# Designing a minibinder for a Strongyloides STAT domain

The target is an all-alpha domain-containing STAT transcription factor from Strongyloides, and the sequence used may be just one domain of it.

Target sequence: MYFLSEIPYNERCDFIRIGRQMNTTKDEIIKQQDKYMNKYSEIAKKRYEEYKTSQDEKKTRDKARLDKMANKLSNEAKQLYNKIYSVINNNNVTLFQEYELCHTIINEAPFKNVVEASFLIPAKYYADEYDGHFIFHIHDEPLGCYNC

The starting binder has 92 residues: RRFRRMLALVQIAFEVLEENGNYDFDFEFNPDLSPEEQLDKWFKKFLKLLLKLNGEDVDPVVAAFLDGDDDEDEALALFRRALRRSRRRRRR

Backbone model:
Amino acid sequence: MYFLSEIPYNERCDFIRIGRQMNTTKDEIIKQQDKYMNKYSEIAKKRYEEYKTSQDEKKTRDKARLDKMANKLSNEAKQLYNKIYSVINNNNVTLFQEYELCHTIINEAPFKNVVEASFLIPAKYYADEYDGHFIFHIHDEPLGCYNC
Amino acid sequence: RRFRRMLALVQIAFEVLEENGNYDFDFEFNPDLSPEEQLDKWFKKFLKLLLKLNGEDVDPVVAAFLDGDDDEDEALALFRRALRRSRRRRRR
């Protein structure tokens, strides 16, 4: 999130905290982050819009790549993949709801299908709490933002 | 469960290897293997690839572990350490 360098250091945490809300829908989080950036310089807002565009493009490329890989799965494993991504791509749910729904879908699925589709499903939805903590440290954001 | 822990680590290893240009990994799913056997195969394969990425040799102790199937907690710890080192070697 390179546009954060255009924001005073003490205020970067407020932007990040908005994105970490567990009981706010993803659509509302986006609206709150957009509103938060309105008070900053034109350079900061421009970089934020560039960042959002770049992330949307990356999301589209990553989904296309994953869909290509999913075509090699059995029908049952592909259905699991599609079900998970229907939740991930639903911006009308909270982050808590997303996590709980995906966890439930995976826990109810035959383990064979979970293993077959595992490389296409983000690890946070099937890792236990212990490995979830390790995974978070491996995929850390820049350390400066971590102290928030 | 421990298999969910193994799956999570294997998936992260794939992401790390992909970021380092090892994109062409064929996820061969063998329907004749149990899910546990398939996962064990992937786990050992990705551990070897992570060690190679880190410039680490597969020493006799690690080789014996990879050929055996001893302590699963030690296997998980070894894998986590290899992942952490792969992250530190730079990504971009």

The site is largely helical. It includes the target's nonpolar M69, F111, V115 and F119, its charged R65, K112 and E116, and a stretch running from I121 to D128. All structures and binding changes here are computational predictions, not observations. Each step edits the binder and is compared with the baseline, the best design so far.

## The loop and the central hydrophobic patch

What do E18→D, F29→W and E36→R do to the starting design? They are predicted to be neutral, so it remains the baseline. In the binder's first helix, D18 keeps the salt bridge to target R65. In the following loop, W29 adds target V115 to its contacts with K112 and E116, while R36 in the second helix gives up a faint contact with target F111.

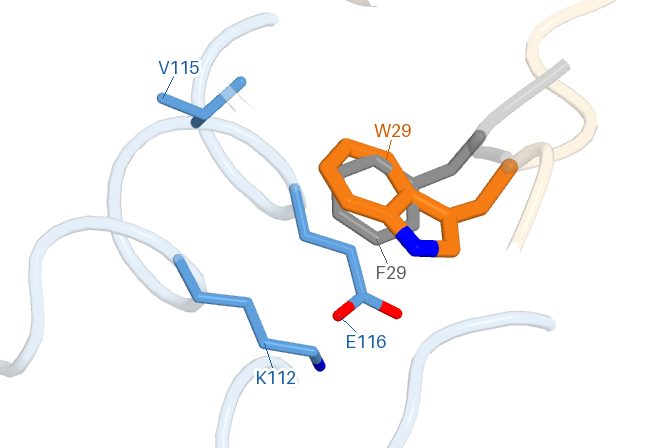
F29→W beside target K112, V115 and E116, with the old side chain gray, the new one orange and target residues blue. Each close-up shows one of several predicted models, with close polar atoms joined by dashes; only those that persist from model to model count as bonds in the text.

How about Q11→E, E18→M and R87→K? Predicted affinity decreases, and the edits are dropped. Methionine cannot form the salt bridge to target R65, and E11 trades target Y126 for F119, placing a charge against nonpolar surface. Either could be costly. K87 keeps the hydrogen bond to the backbone of target I138.

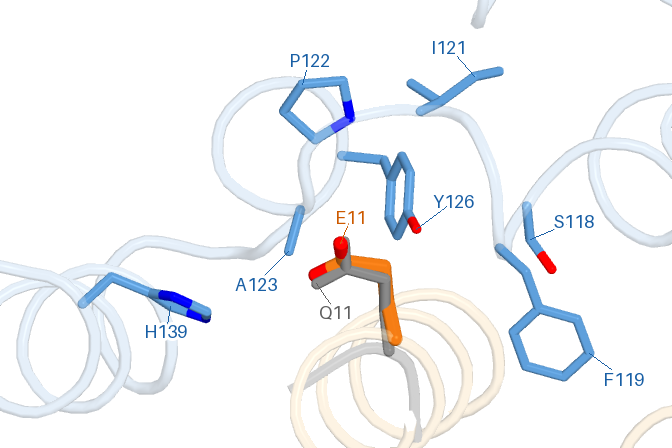
Q11→E near target F119, A123 and Y126.

What happens with R4→Q, F46→N and L83→F? This variant is predicted to bind far worse and is discarded. It cannot be placed reliably, so only the old contacts offer clues: R4 hydrogen-bonds to the backbone of target Y126, F46 rests on target F119, and L83 on target F134. Polar asparagine may be a poor substitute for the ring at 46.

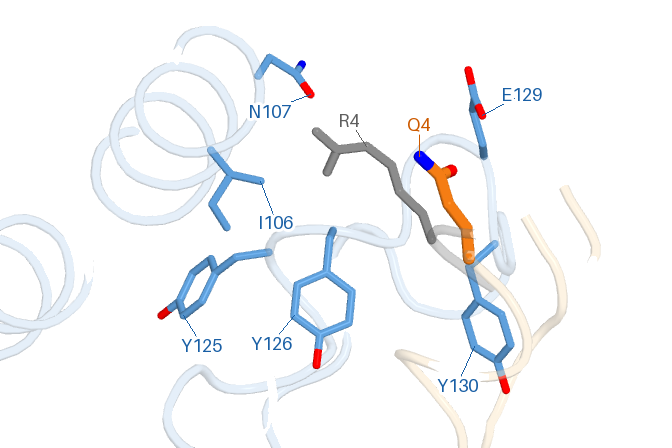
R4→Q near target N107 and Y126.

And the loop edits F27→I and F29→I? Predicted affinity is about the same, and the baseline stays. I27 still meets target F119, while I29 keeps target E116 but leaves K112. Aromatic rings appear dispensable here.

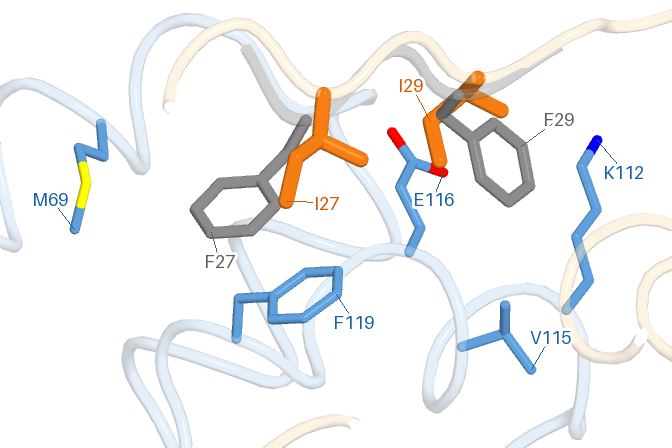
F27→I and F29→I by target K112, E116 and F119.

## The first helix and its supporting contacts

What follows from L9→F and V10→F? The calculation strongly disfavors the pair, which is set aside. In the baseline, L9 lies against target F134 and V10 against target F119. Larger rings might crowd these contacts, but the variant's position is too uncertain to tell.

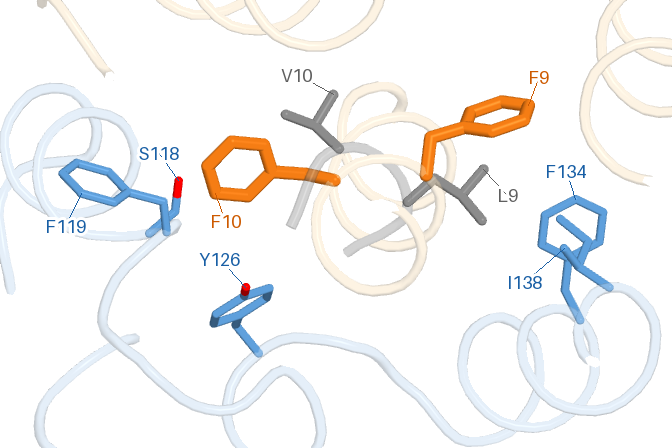
L9→F and V10→F near target F119 and F134.

How do R4→Y, A8→P and E36→S fare? They are expected to hurt and are not kept. No dependable complex emerges. R4's hydrogen bond to target Y126 is at stake, and proline may distort the first helix where A8 grazes target A123 and Y126.

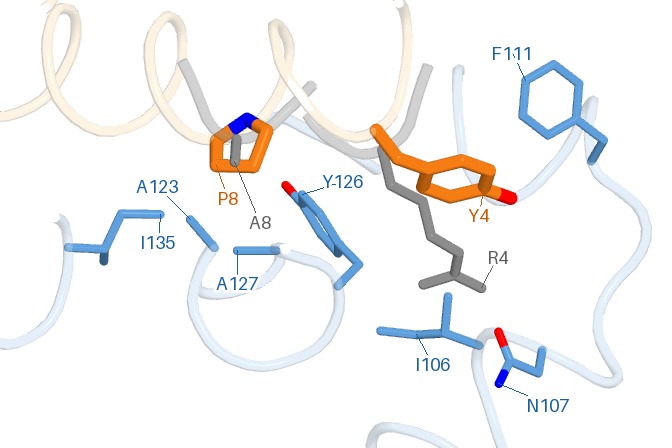
R4→Y and A8→P near target A123, Y126 and A127.

What about A8→V, F46→L and R80→M? The design is predicted to bind worse, leaving the baseline unchanged. Its placement is again uncertain. The edits remove the ring that meets target F119 and the charge that pairs with target D131, and add a branched residue less suited to helices; their separate effects are unknown.

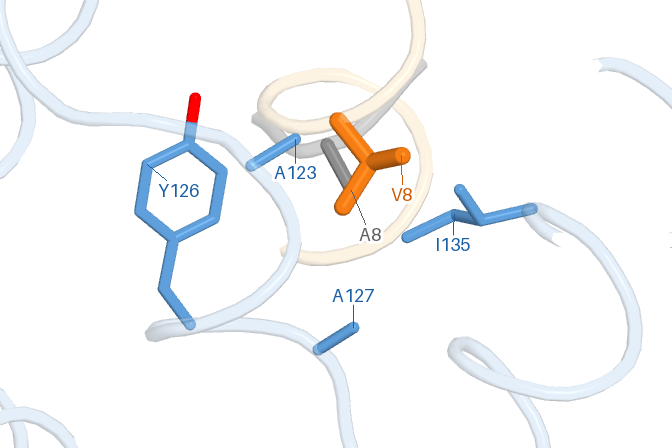
A8→V near target A123, Y126 and I135.

What comes of Q11→S and W42→Y? Predicted affinity increases greatly, making this the new baseline. Q11 rests on target A123 and Y126, whereas the short S11 hydrogen-bonds to the backbone of target I121 and A123. Y42 retains tryptophan's contacts with target V115 and F119. The new hydrogen bonds plausibly anchor the helix, though neither edit is tested alone, and the gain comes despite losing R80's salt bridge to target D131.

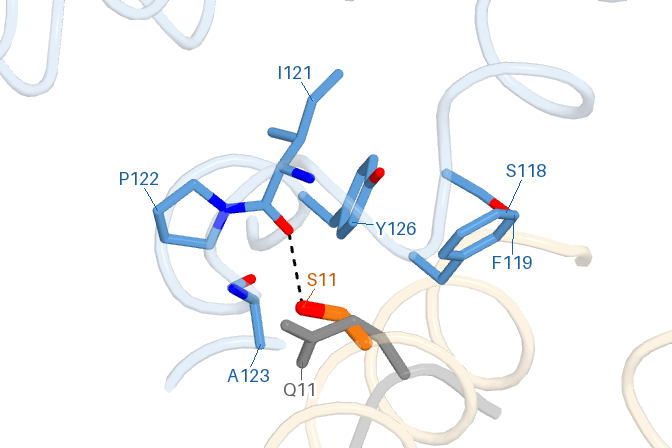
Q11→S beside target I121, P122 and A123.

What is the effect of E36→K, L39→G and R80→K? It is predicted to be deleterious, so none is retained. K36 leaves target F111, G39 has no side chain to cover target V115, and K80 leaves target F134 and I138. Lost packing is a likely cause, and glycine may also loosen the second helix.

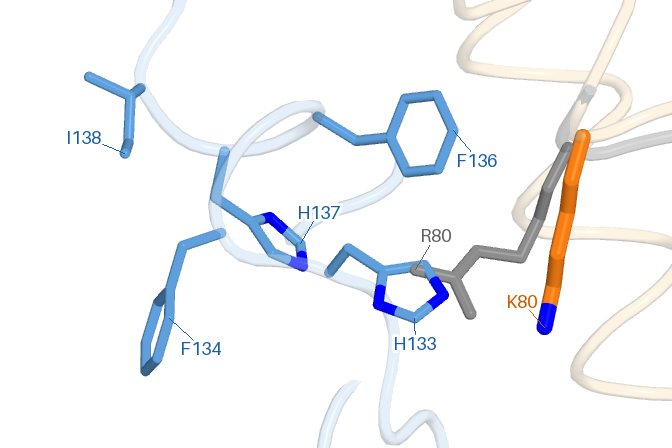
R80→K near target F134 and I138.

Where do R4→Q, V10→L and I12→H lead? The calculation has no clear preference, and the baseline holds. Position 4 exchanges its hydrogen bond with target N107 for bonds to D128 and the Y126 backbone. L10 only skims target F119, and H12 keeps target A123 but loses H139. Glutamine is tolerated here, hinting that its companion edits caused the earlier loss, although the baseline has since changed.

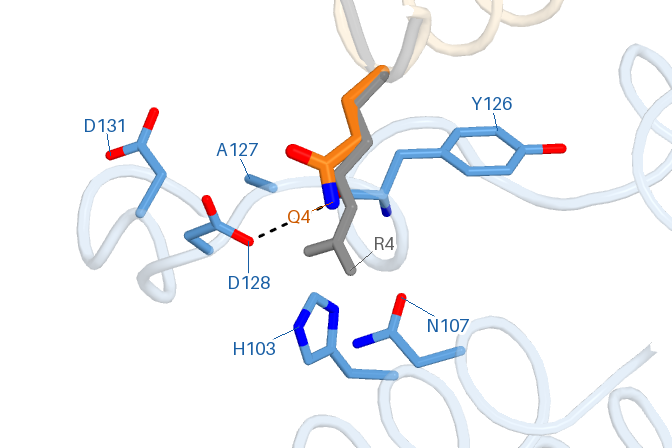
R4→Q among target N107, Y126 and D128.

And V10→L with F14→W and D24→E? These are disfavored by the calculation and dropped. F14 nestles among target L66, M69, F119 and L120, but W14 reaches only M69 and F119. L10 again skims F119, and E24 loses a slight contact with target K72. Since V10→L also appears in a neutral step, a poorer fit at 14 is the likelier explanation.

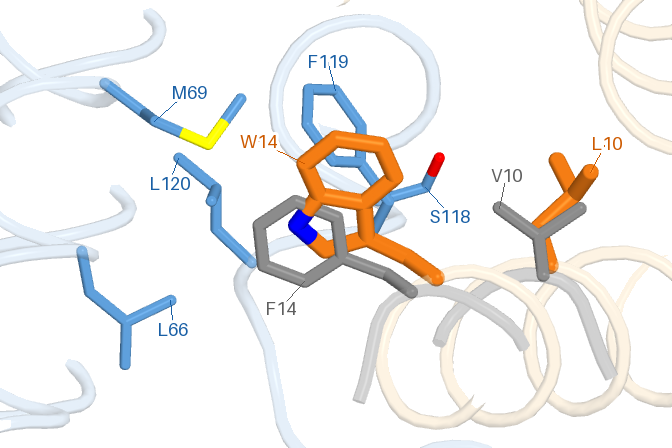
V10→L and F14→W near target L66, M69, F119 and L120.

What do A8→K, I12→V and F46→Y bring? They are expected to hurt badly and go no further. K8 leaves target I135, touching A123, Y126 and F134. The shorter V12 loses target H139 and most of its hold on A123, and Y46 scarcely reaches target F119. Thinner packing may be responsible, along with R5's lost salt bridge to target D131.

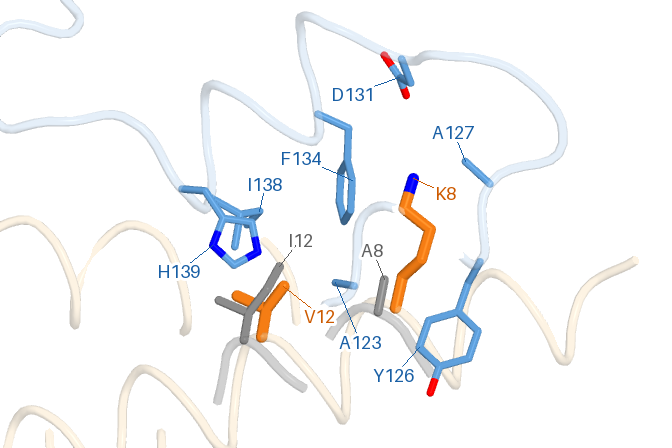
A8→K and I12→V near target A123, Y126, F134 and H139.

## Around target M69, L73 and F111

What happens with F25→I and F29→I in the loop? The design is predicted to bind better and becomes the baseline. I25 largely withdraws from target M69, while I29 adds target L73 to its E116 contact. The unedited F27 now reaches target M69, K72 and L73, suggesting that the loop settles differently against this mostly nonpolar surface.

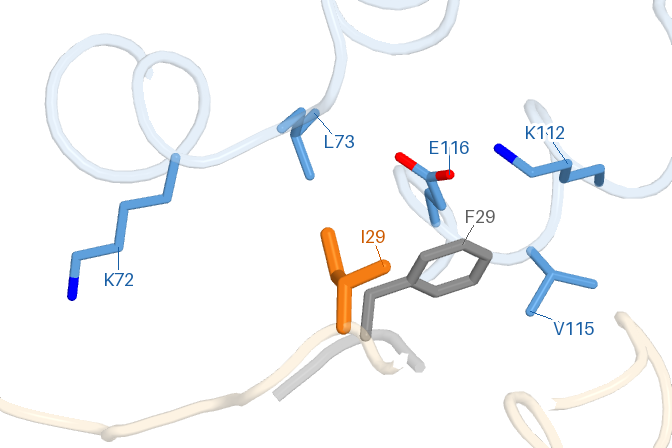
F29→I near target L73 and E116.

How about F27→I, F65→V and L78→V? The calculation favors them, and all are carried forward. I27 keeps target M69 and F119 but releases K72 and L73, and binder positions 65 and 78 stay off the interface. R4 gains a salt bridge to target D128, but the edited residues' own contacts do not explain the improvement.

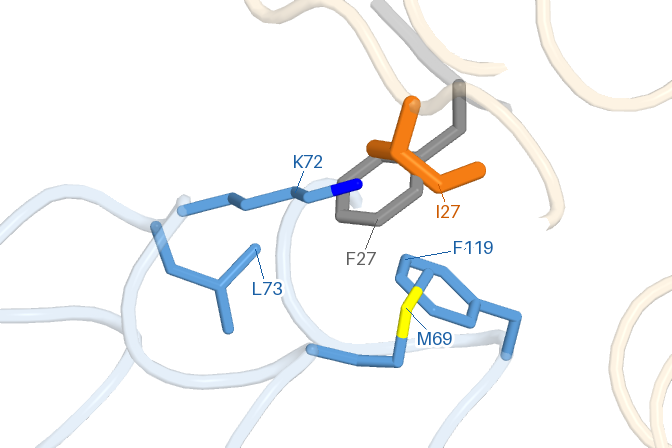
F27→I near target M69, K72, L73 and F119.

What do F3→V and P35→I change? Predicted affinity decreases, so the baseline stands. V3 still touches target F111, and I35 adds target V115 to F111 and K112. However, binder L7, E36 and L39 lose target V114, F111 and V115, respectively. The smaller side chain at 3, or losing proline near the start of the second helix, may unsettle this packing.

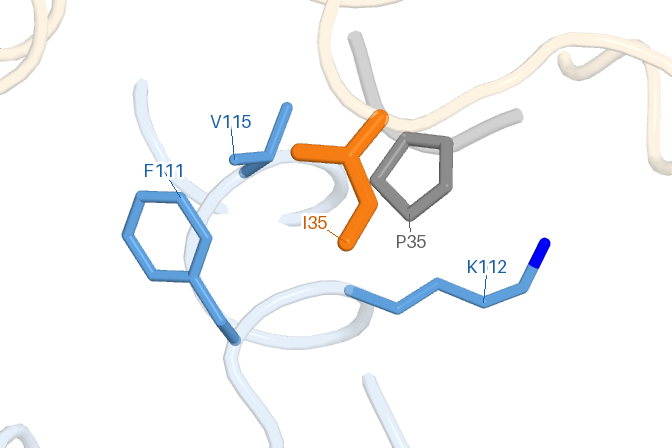
P35→I beside target F111, K112 and V115.

And A8→Y, E18→Q and I27→M? They are predicted to be neutral and are not adopted. Y8 rests on target A123, Q18 replaces the salt bridge to target R65 with a hydrogen bond, and M27 keeps target F119 but loses M69. A polar partner may be enough for R65.

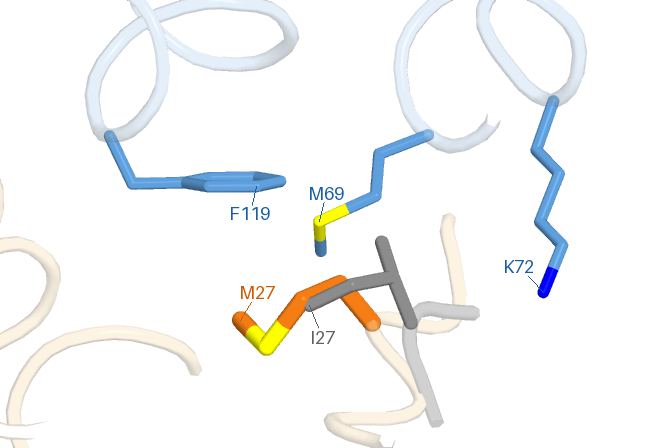
I27→M near target M69, K72 and F119.

## The interface as a whole

The best design carries Q11→S, F25→I, F27→I, F29→I, W42→Y, F65→V and L78→V. It is predicted to bind far better than the start, with a confidently modelled interface.

Final sequence: RRFRRMLALVSIAFEVLEENGNYDIDIEINPDLSPEEQLDKYFKKFLKLLLKLNGEDVDPVVAAVLDGDDDEDEALAVFRRALRRSRRRRRR

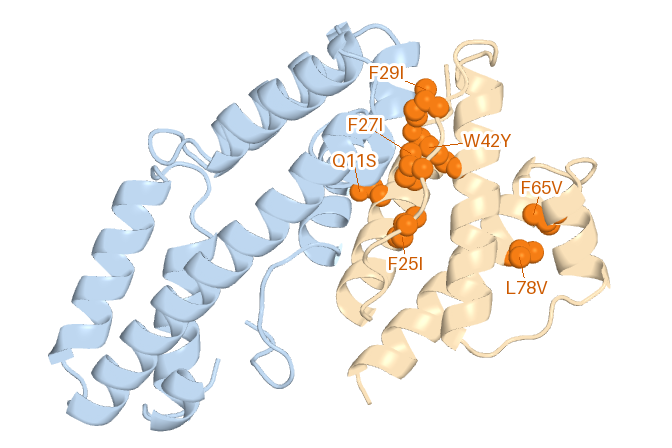
The final complex, with the target pale blue, the binder pale orange and side chains that differ from the start as orange spheres.

The predictions favor a hydrophobic cradle around target F119, formed by binder V10, F14, I27, Y42 and F46. Beside it, binder L7 and L39 cover target V115, F3 and P35 meet F111, and I29 reaches L73. The largest predicted gain pairs tyrosine at 42 with a small serine at 11 that bonds to the target backbone.

At the edges, the calculation accepts glutamate, aspartate or glutamine at binder position 18 opposite target R65, and arginine or glutamine at 4 near target D128. It disfavors combinations that replace F14 or F46, put phenylalanines at 9 and 10, introduce proline or glycine within the contacting helices, or swap out F3 and P35. Because every step combines edits, these preferences for individual positions remain inferences.